Minibinder mutants against a DUF7878 domain-containing protein

The target is a DUF7878 domain-containing protein from Bacilli.

Target sequence: MKFELDQTNQIEPKLLKKRNGKLLVDIQGRLDIFVNDRCFFSEPSLALLEFGVALKRWNREDHFRYFTMEHDEREGPILAFIEKEACRWSLFSIWQECDAHEPLTFEVVSGAVDTFLLELDKDLINNYGIKIDDFI

Starting binder sequence: SPRALEKTPFGRAAKEAIEQFELRQGSMAASAFLDELEREDPILGAFLREVFEELRAELVERRRLNRR

The predicted pose of the binder on its target:
């Protein structure tokens, strides 16, 4: 997963100080997901803090399904990690740009999530002085 | 009307609380809570349901406009 926070929109300091829930939808950025060098998902503007919170709440044993307040959940998940068989996972998105038929291991999926969360926390601290855990 | 509660200190606090809950926990969790609240207190529940729907509609519309 590759991301970049969108810093062109100013965030009100009062929201940051209070850890206001509006930040979950106001902190936007690009998210790109590649599977074997193929672009599976590319969204120029996604609620990355909301997504980070969703990933932190994932128990890592069940399927993961991310829905944003910015879309109609009846259309399906923005991103999902689906366990097909023991140790075989696949990706799904209503916005996917290609089919990802190749199975992924839990280690690959979980490791990518861990790397994303670590890097997002660093960028949130540096840019806004907040952490994902402030919103859990 | 349900919106009359917004003029009271309790109603304003409840509005803030449901908006933050929806933002932090997601629309499905907030909707499930409101389903139960509407059974126990229909007036308060109707008020907070309107607040809930307004916030969700605002954010969906904001993204739709931004995607252009």
């Amino acid at each position: 997963m590759k991301f970049e926070l969108d810093q062109t929109n100013q965030i009100e300091p009062k929201l940051l100080k209070k850890r206001n829930g509006k930040l979950l939808v106001d902190i936007q950025g690009r998210l790109d997901i590649f599977v074997n060098d193929r672009c599976f998902f590319s969204e120029p503007s996604l609620a990355l803090l909301e997504f980070g919170v969703a990933l932190k709440r994932w128990n890592r044993e069940d399927h993961f399904r991310y829905f944003t307040m910015e879309h109609d959940e009846r259309e399906g998940p923005i991103l999902a990690f689906i366990e097909k068989e023991a140790c075989r996972w696949s990706l799904f998105s209503i916005w996917q740009e290609c089919d990802a038929h190749e199975p992924l291991t839990f280690e690959v999926v979980s490791g990518a999530v861990d790397t994303f969360l670590l890097e997002l926390d660093k960028d949130l601290i540096n840019n806004y002085g907040i952490k994902i855990d402030d919103f859990i | 009307s349900p919106r009359a509660l917004e003029k009271t200190p309790f109603g304003r606090a409840a509005k803030e609380a449901i908006e933050q809950f929806e933002l932090r926990q997601g629309s499905m969790a907030a909707s499930a809570f409101l389903d139960e609240l509407e059974r126990e207190d229909p007036i308060l529940g109707a008020f907070l349901r309107e607040v809930f729907e307004e916030l969700r509609a605002e954010l969906v519309e904001r993204r739709r406009l931004n995607r252009r």

Every structure and binding outcome described here is a computational prediction, not a measurement.

Q: Is the binder mutant L59→V predicted to be a stronger binder than the starting design?

A: No, it is about equivalent, so the starting design remains the current lead. On binder helix 4, L59 rests against target V25 and M69. The smaller valine keeps both and also touches target E70, while binder R63 gains a salt bridge to E70 and binder V60 loses target H71. Either hydrophobic side chain seems to fit.

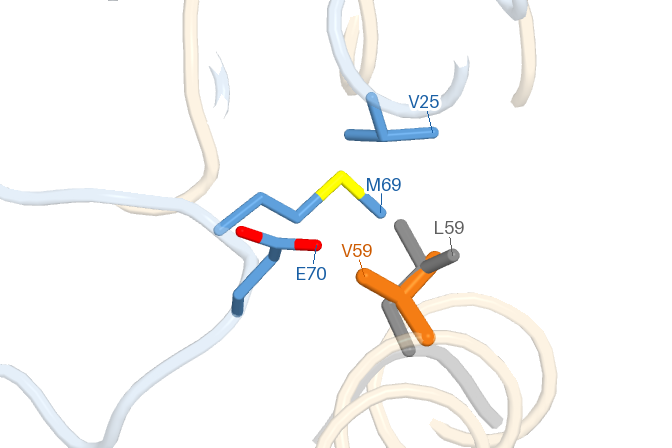
L59→V beside target V25, M69 and E70, with the old side chain in gray, the new one in orange and target residues in blue. Throughout, dashed lines are the polar contacts of just the one model drawn; some don't hold up in repeat predictions, and the text doesn't count them.

Q: Is the R63→K mutant modelled to bind the target more tightly than the current lead?

A: Yes, it is, and the edit is carried forward. On helix 4, R63 forms a salt bridge with target E43, hydrogen-bonds to the S45 backbone and lies against E70 and W95. Lysine keeps the backbone bond, adds hydrogen bonds to target Q28 and the S45 side chain, and pairs with E70. Binder R67 takes over E43, although binder R56 loses target D72. The compact amine appears to suit this polar, acidic site.

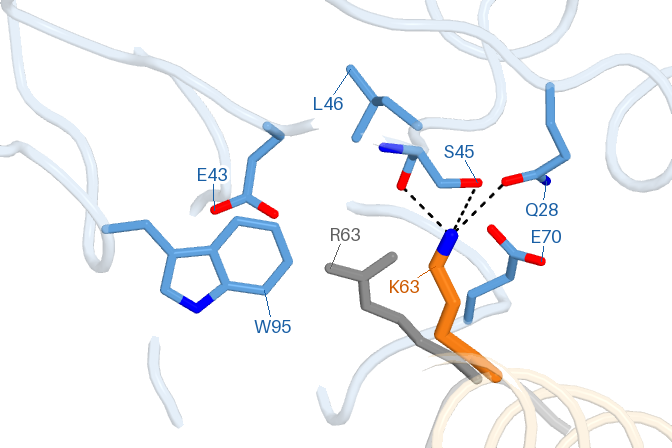
R63→K among target Q28, E43, S45, E70 and W95.

Q: What is the expected binding outcome of L23→Q + V60→L?

A: Probably greatly diminished binding. On helix 2, L23 nestles against target G21, K22 and V25, while V60 on helix 4 meets target E70 and H71. Glutamine adds polarity and leucine adds bulk, but the mutant cannot be placed reliably on the target, and neither edit can be singled out.

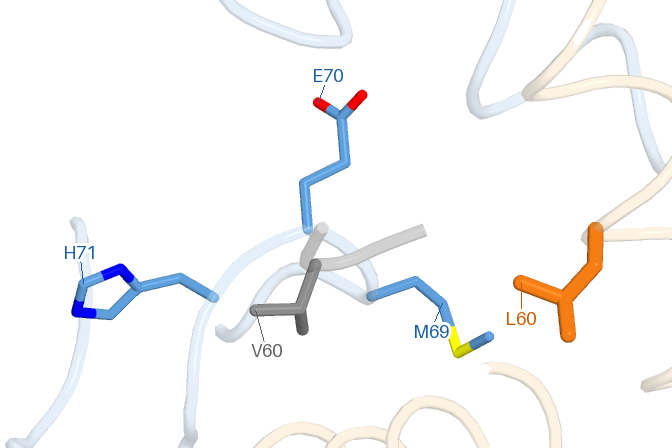
V60→L, laid onto the earlier design's pose, near target M69, E70 and H71.

Q: Does Q20→H + L23→W leave the binder's predicted affinity intact?

A: No, it drops sharply. Q20, on helix 2, hydrogen-bonds to target N20 and the G21 backbone. Histidine may miss that geometry, and tryptophan may be too large for the leucine's place. Both are guesses, since no dependable binding arrangement emerges.

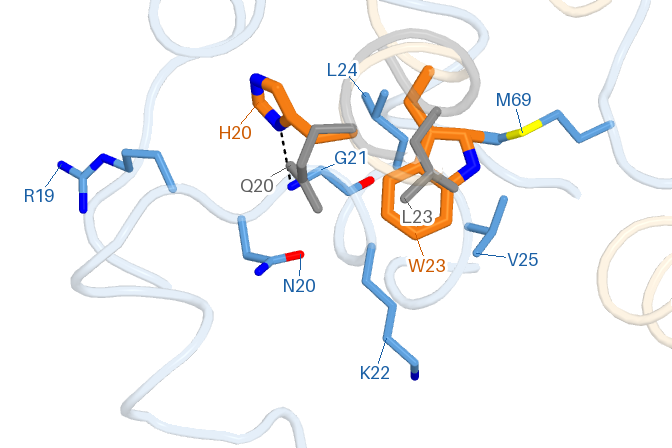
Q20→H + L23→W near target N20, G21, K22 and V25.

Q: Is L23→S + R24→I predicted to make a stronger binder than the current lead?

A: No, a far weaker one, with an uncertain position on the target. In the current lead, R24 on helix 2 hydrogen-bonds to the backbone of target R19, touches G21 and bonds through its own backbone to target R57. Isoleucine's side chain cannot hydrogen-bond, and serine lacks most of leucine's nonpolar surface, so either loss could matter.

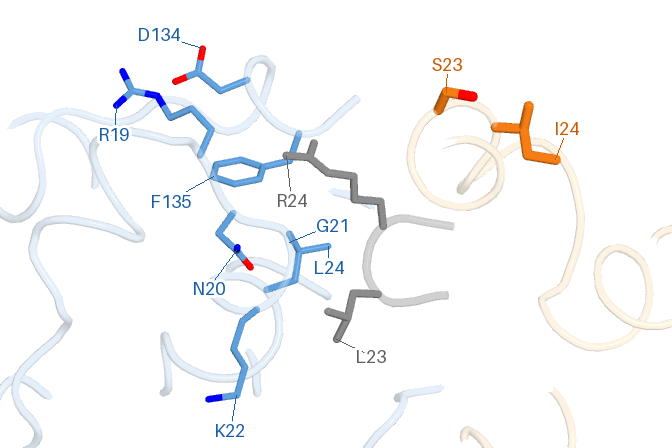
L23→S + R24→I, laid onto the earlier design's pose, near target R19, G21 and K22.

Q: Is the E22→A mutant computed to bind more tightly than the current lead?

A: Yes, and it becomes the current lead. Glutamate and alanine both touch target M69 from helix 2. With alanine, binder F52 also reaches M69 and binder M28 meets target E73, though binder R24 stops leaning on target G21. Removing a charged group beside the methionine may let neighbouring side chains close around it.

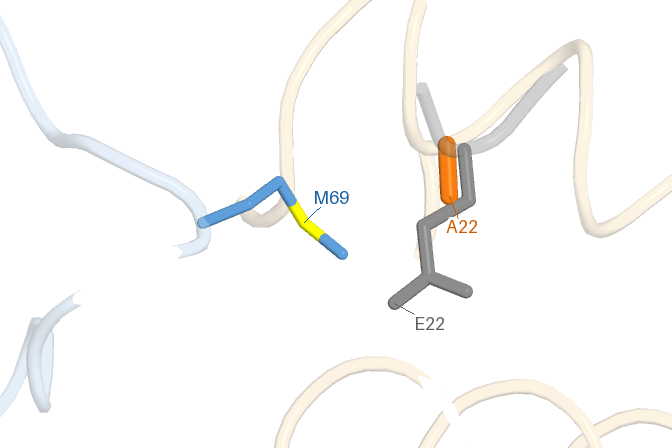
E22→A beside target M69.

Q: What is the expected binding outcome of L23→S alone?

A: Probably much poorer binding. The model no longer settles on a trustworthy complex, presumably because a small polar residue cannot replace leucine against target G21, K22 and V25. This edit could account for the earlier result with R24→I, leaving the effect of that isoleucine unknown.

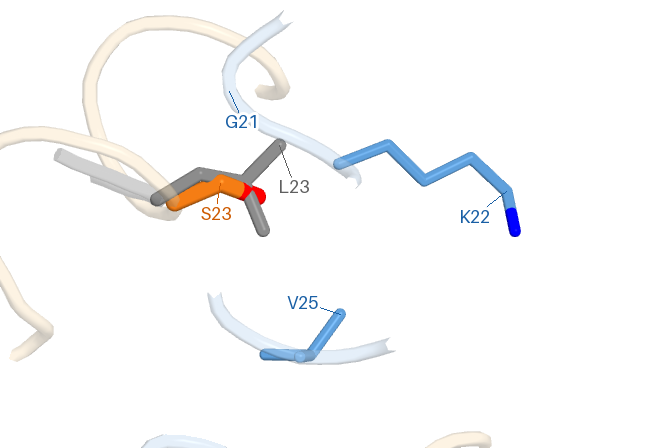
L23→S beside target G21, K22 and V25.

Q: Does L55→V + R62→A leave predicted affinity intact?

A: No, it falls steeply. Both edits shorten side chains on helix 4. L55 sits against target M69, which valine only grazes. R62 forms salt bridges with target D26 and E70 and a hydrogen bond to the V25 backbone, whereas alanine finds no lasting partner. Removing the positive charge near target K22 apparently does not compensate, but the cost cannot be divided between the edits.

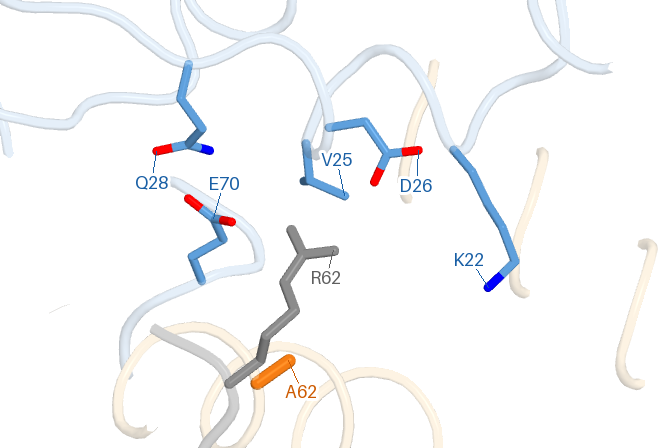
R62→A near target K22, V25, D26 and E70.

Q: Is the K63→Y mutant a stronger predicted binder than the current lead?

A: No, it is much weaker. Tyrosine hydrogen-bonds to target E43 and lies against E70 and W95, but gives up lysine's bonds to Q28 and S45 and its salt bridge to E70. This acidic patch seems to need a positive charge more than a ring.

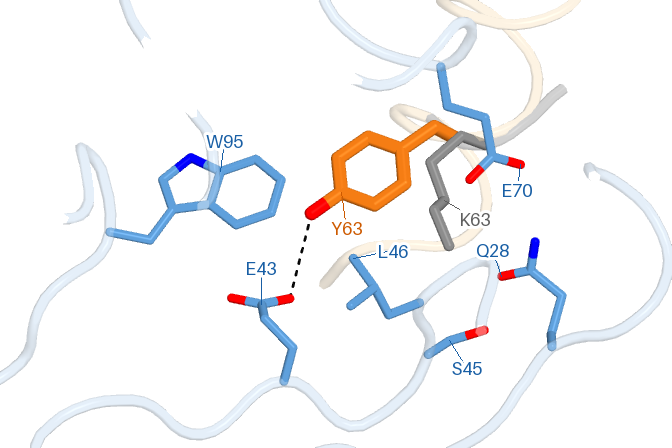
K63→Y among target Q28, E43, S45, E70 and W95.

Q: Is the R67→K mutant modelled to bind more tightly than the current lead?

A: No, predicted binding is essentially unchanged, and R67 stays. From the end of helix 4, either residue forms a salt bridge with target E43, suggesting that the charge matters more than the group carrying it.

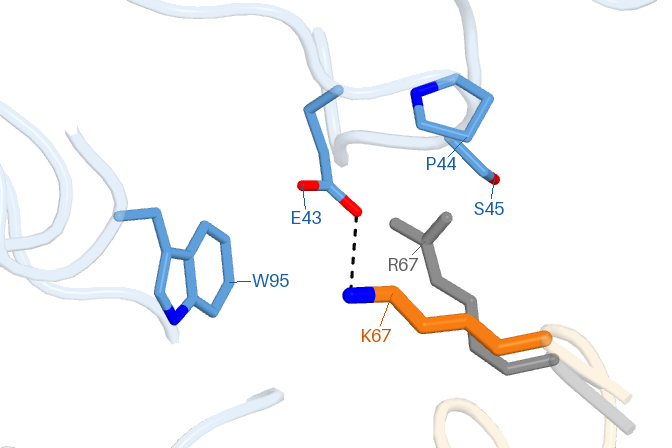
R67→K near target E43, P44, S45 and W95.

Q: What is the expected binding outcome of R56→H + K63→R?

A: Probably improved binding, and both edits are carried forward. On helix 4, position 56 trades a salt bridge with target E73 for contact with M69 and hydrogen bonds to the M69 and H71 backbones. R63 recovers its original contacts with target E43, S45, E70 and W95, and binder L59 now touches E70. Since lysine earlier outranked arginine at 63, histidine is a plausible source of the gain, but no mutant isolates it.

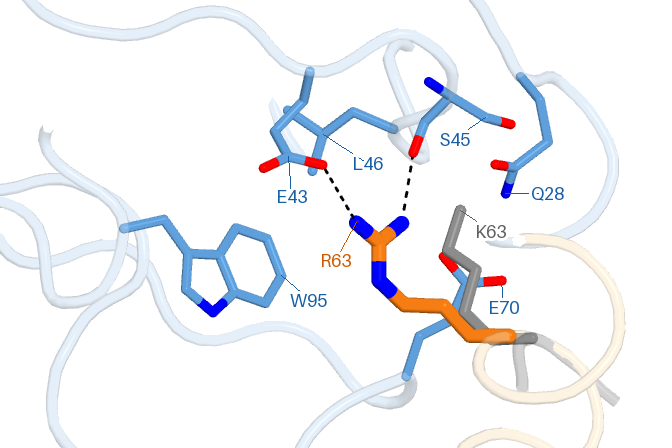
K63→R among target Q28, E43, S45, E70 and W95.

Q: Does H56→F leave computed affinity intact?

A: No, it drops a long way. Phenylalanine still presses against target M69 and H71, but has no ring nitrogens to hydrogen-bond with their backbones. Histidine's value therefore seems to lie in its polar atoms as well as its shape.

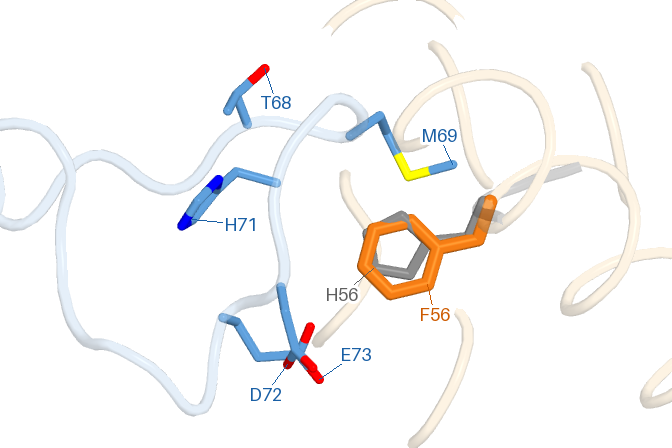
H56→F near target M69, H71 and E73.

Q: Is Q20→V + A22→I predicted to give a stronger binder than the current lead?

A: No, a much weaker one. Valine cannot make glutamine's hydrogen bonds to target N20 and G21, and isoleucine may crowd target M69. The modelled complex is too uncertain to show which matters more.

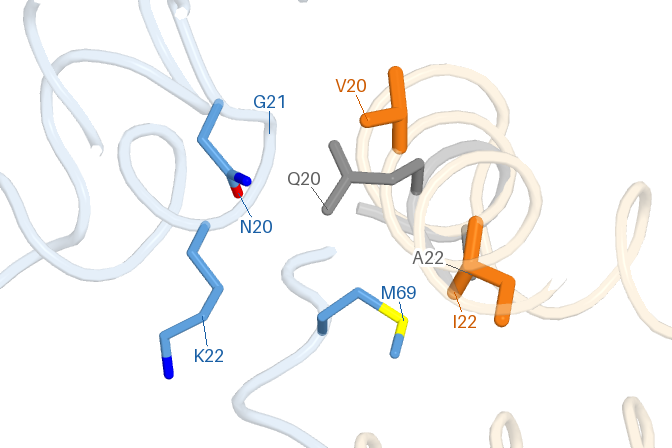
Q20→V + A22→I near target N20, G21 and M69.

Q: Is the Q20→R mutant expected to bind more tightly than the current lead?

A: No, predicted binding is far weaker. The hydrogen bonds to target N20 and the G21 backbone disappear, and arginine makes no stable contact in their place. A polar side chain is apparently not enough here, and glutamine's length and neutral amide probably count.

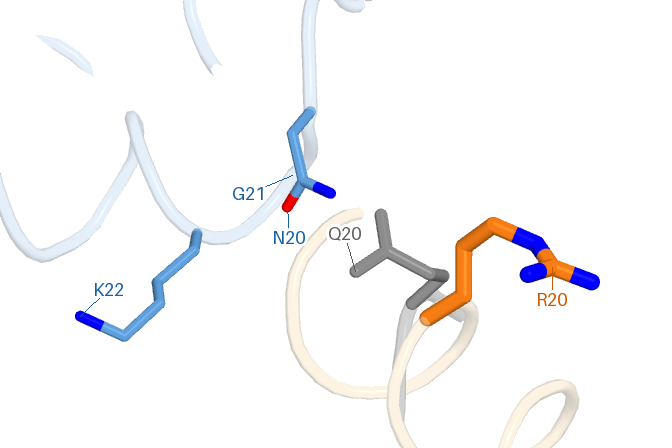
Q20→R beside target N20, G21 and K22.

Q: What is the expected binding outcome of H56→R + L59→R?

A: Probably greatly diminished binding, despite new salt bridges. R56 pairs with target E73 but lacks histidine's backbone bonds. R59 pairs with target D26 and E70, approaches the positive K22 and takes the V25 backbone bond that binder R62 loses. It may be competing with R62 for one site, though the effects of the two edits cannot be separated.

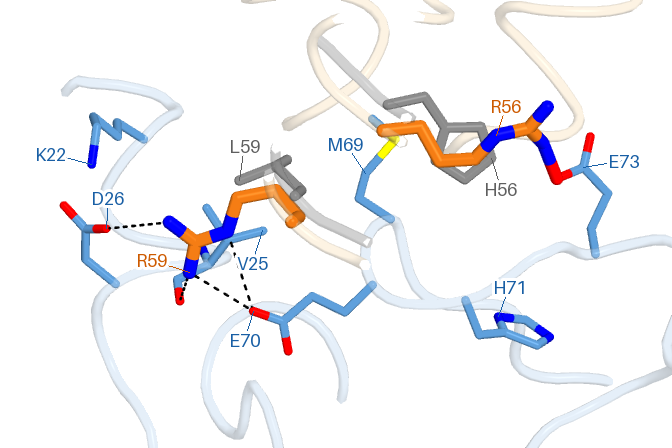
H56→R + L59→R near target K22, V25, D26, M69, E70 and E73.

Q: Does R63→F leave predicted affinity intact?

A: No, it falls sharply. Phenylalanine still covers target E70 and W95, but the salt bridge to E43 and the bond to the S45 backbone are gone. As with tyrosine, ring packing seems a poor substitute for a positive hydrogen-bond donor.

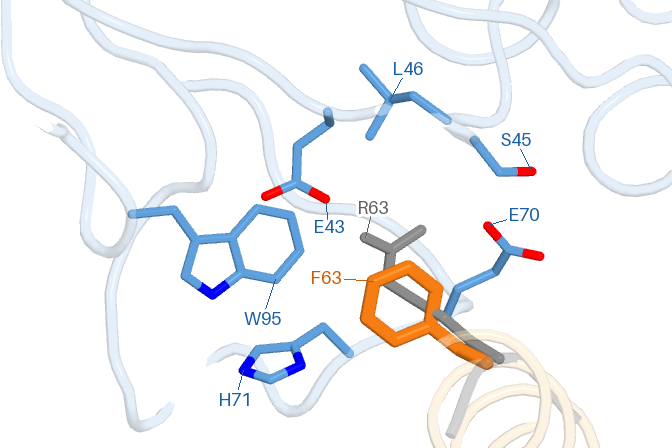
R63→F among target E43, S45, E70 and W95.

Q: Is the V60→K mutant a stronger predicted binder than the current lead?

A: No, it is roughly equivalent, and V60 stays. Lysine keeps valine's contacts with target E70 and H71 and extends to D72. It forms no salt bridge with either acid, which may explain why the added charge brings no clear benefit.

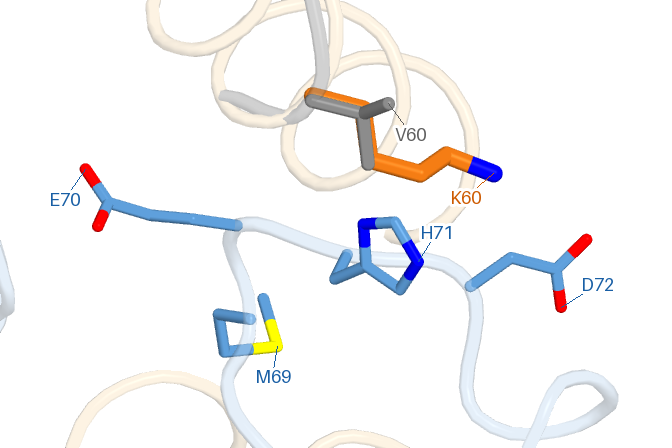
V60→K beside target E70, H71 and D72.

Q: Is the S27→P mutant modelled to bind more tightly than the current lead?

A: Yes, and it becomes the current lead. On helix 3, S27 hydrogen-bonds to target E73, whereas proline fits against F67, T68, M69 and E73. Binder H56 switches a hydrogen bond from the target H71 backbone to E73, and binder L23 loses target K22. The ring probably fills this surface better, and its rigidity may steady the binder's backbone.

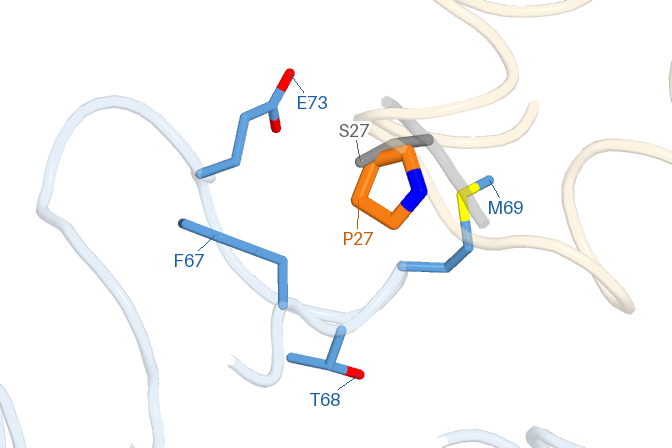
S27→P beside target F67, T68, M69 and E73.

Q: What is the expected binding outcome of P27→K?

A: Probably diminished binding, so proline stays. Lysine touches the same target residues and adds a salt bridge to E73 and a bond to the H71 backbone, while binder H56 loses its bond to E73. The contacts alone do not explain the decline, though lysine's flexibility may contribute.

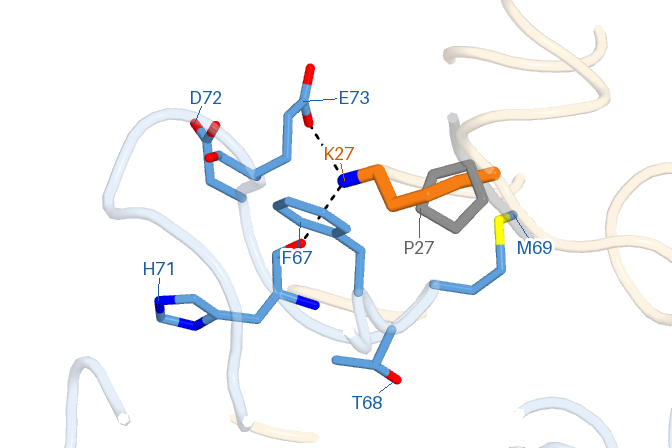
P27→K near target F67, T68, M69, H71 and E73.

The best design overall carries E22→A + S27→P + R56→H, with position 63 back at its starting arginine. It is predicted to bind far better than the starting design, and its interface is modelled with confidence.

Final binder sequence: SPRALEKTPFGRAAKEAIEQFALRQGPMAASAFLDELEREDPILGAFLREVFEELHAELVERRRLNRR

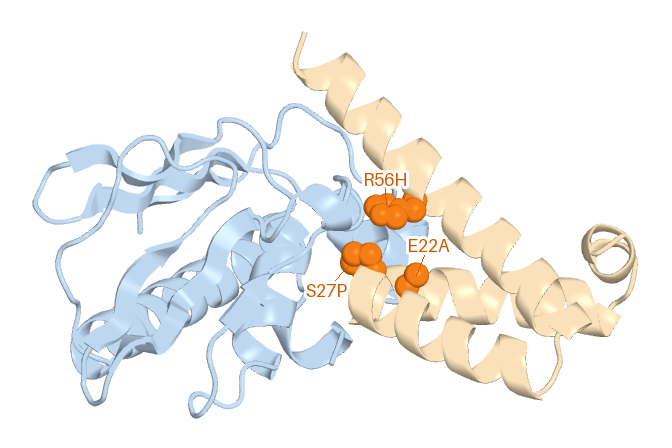
The whole final complex, with the target in pale blue, the binder in pale orange and the side chains that differ from the start as orange spheres.

The predictions favor a binder that surrounds target M69 with uncharged side chains: a small A22, a rigid P27, hydrophobic F52, L55 and L59, and an H56 that can both pack and hydrogen-bond. Around target N20, G21 and V25, they favor the amide of binder Q20 and the medium-sized hydrophobic L23, with R24 reaching the target backbone nearby. Facing the target acids D26, E43 and E70, they favor positive residues at binder positions 62, 63 and 67. Arginine and lysine both serve at the last two, and position 60 accepts valine or lysine.

On the same evidence, avoid serine at binder position 23, arginine at 20, phenylalanine at 56, phenylalanine or tyrosine at 63 and, less severely, lysine at 27. Shortening 55 and 62, or placing arginine at 56 and 59, is also disfavored, although those edits are judged only in pairs. Extra salt bridges are no guarantee of better predicted binding, particularly where they displace existing hydrogen bonds.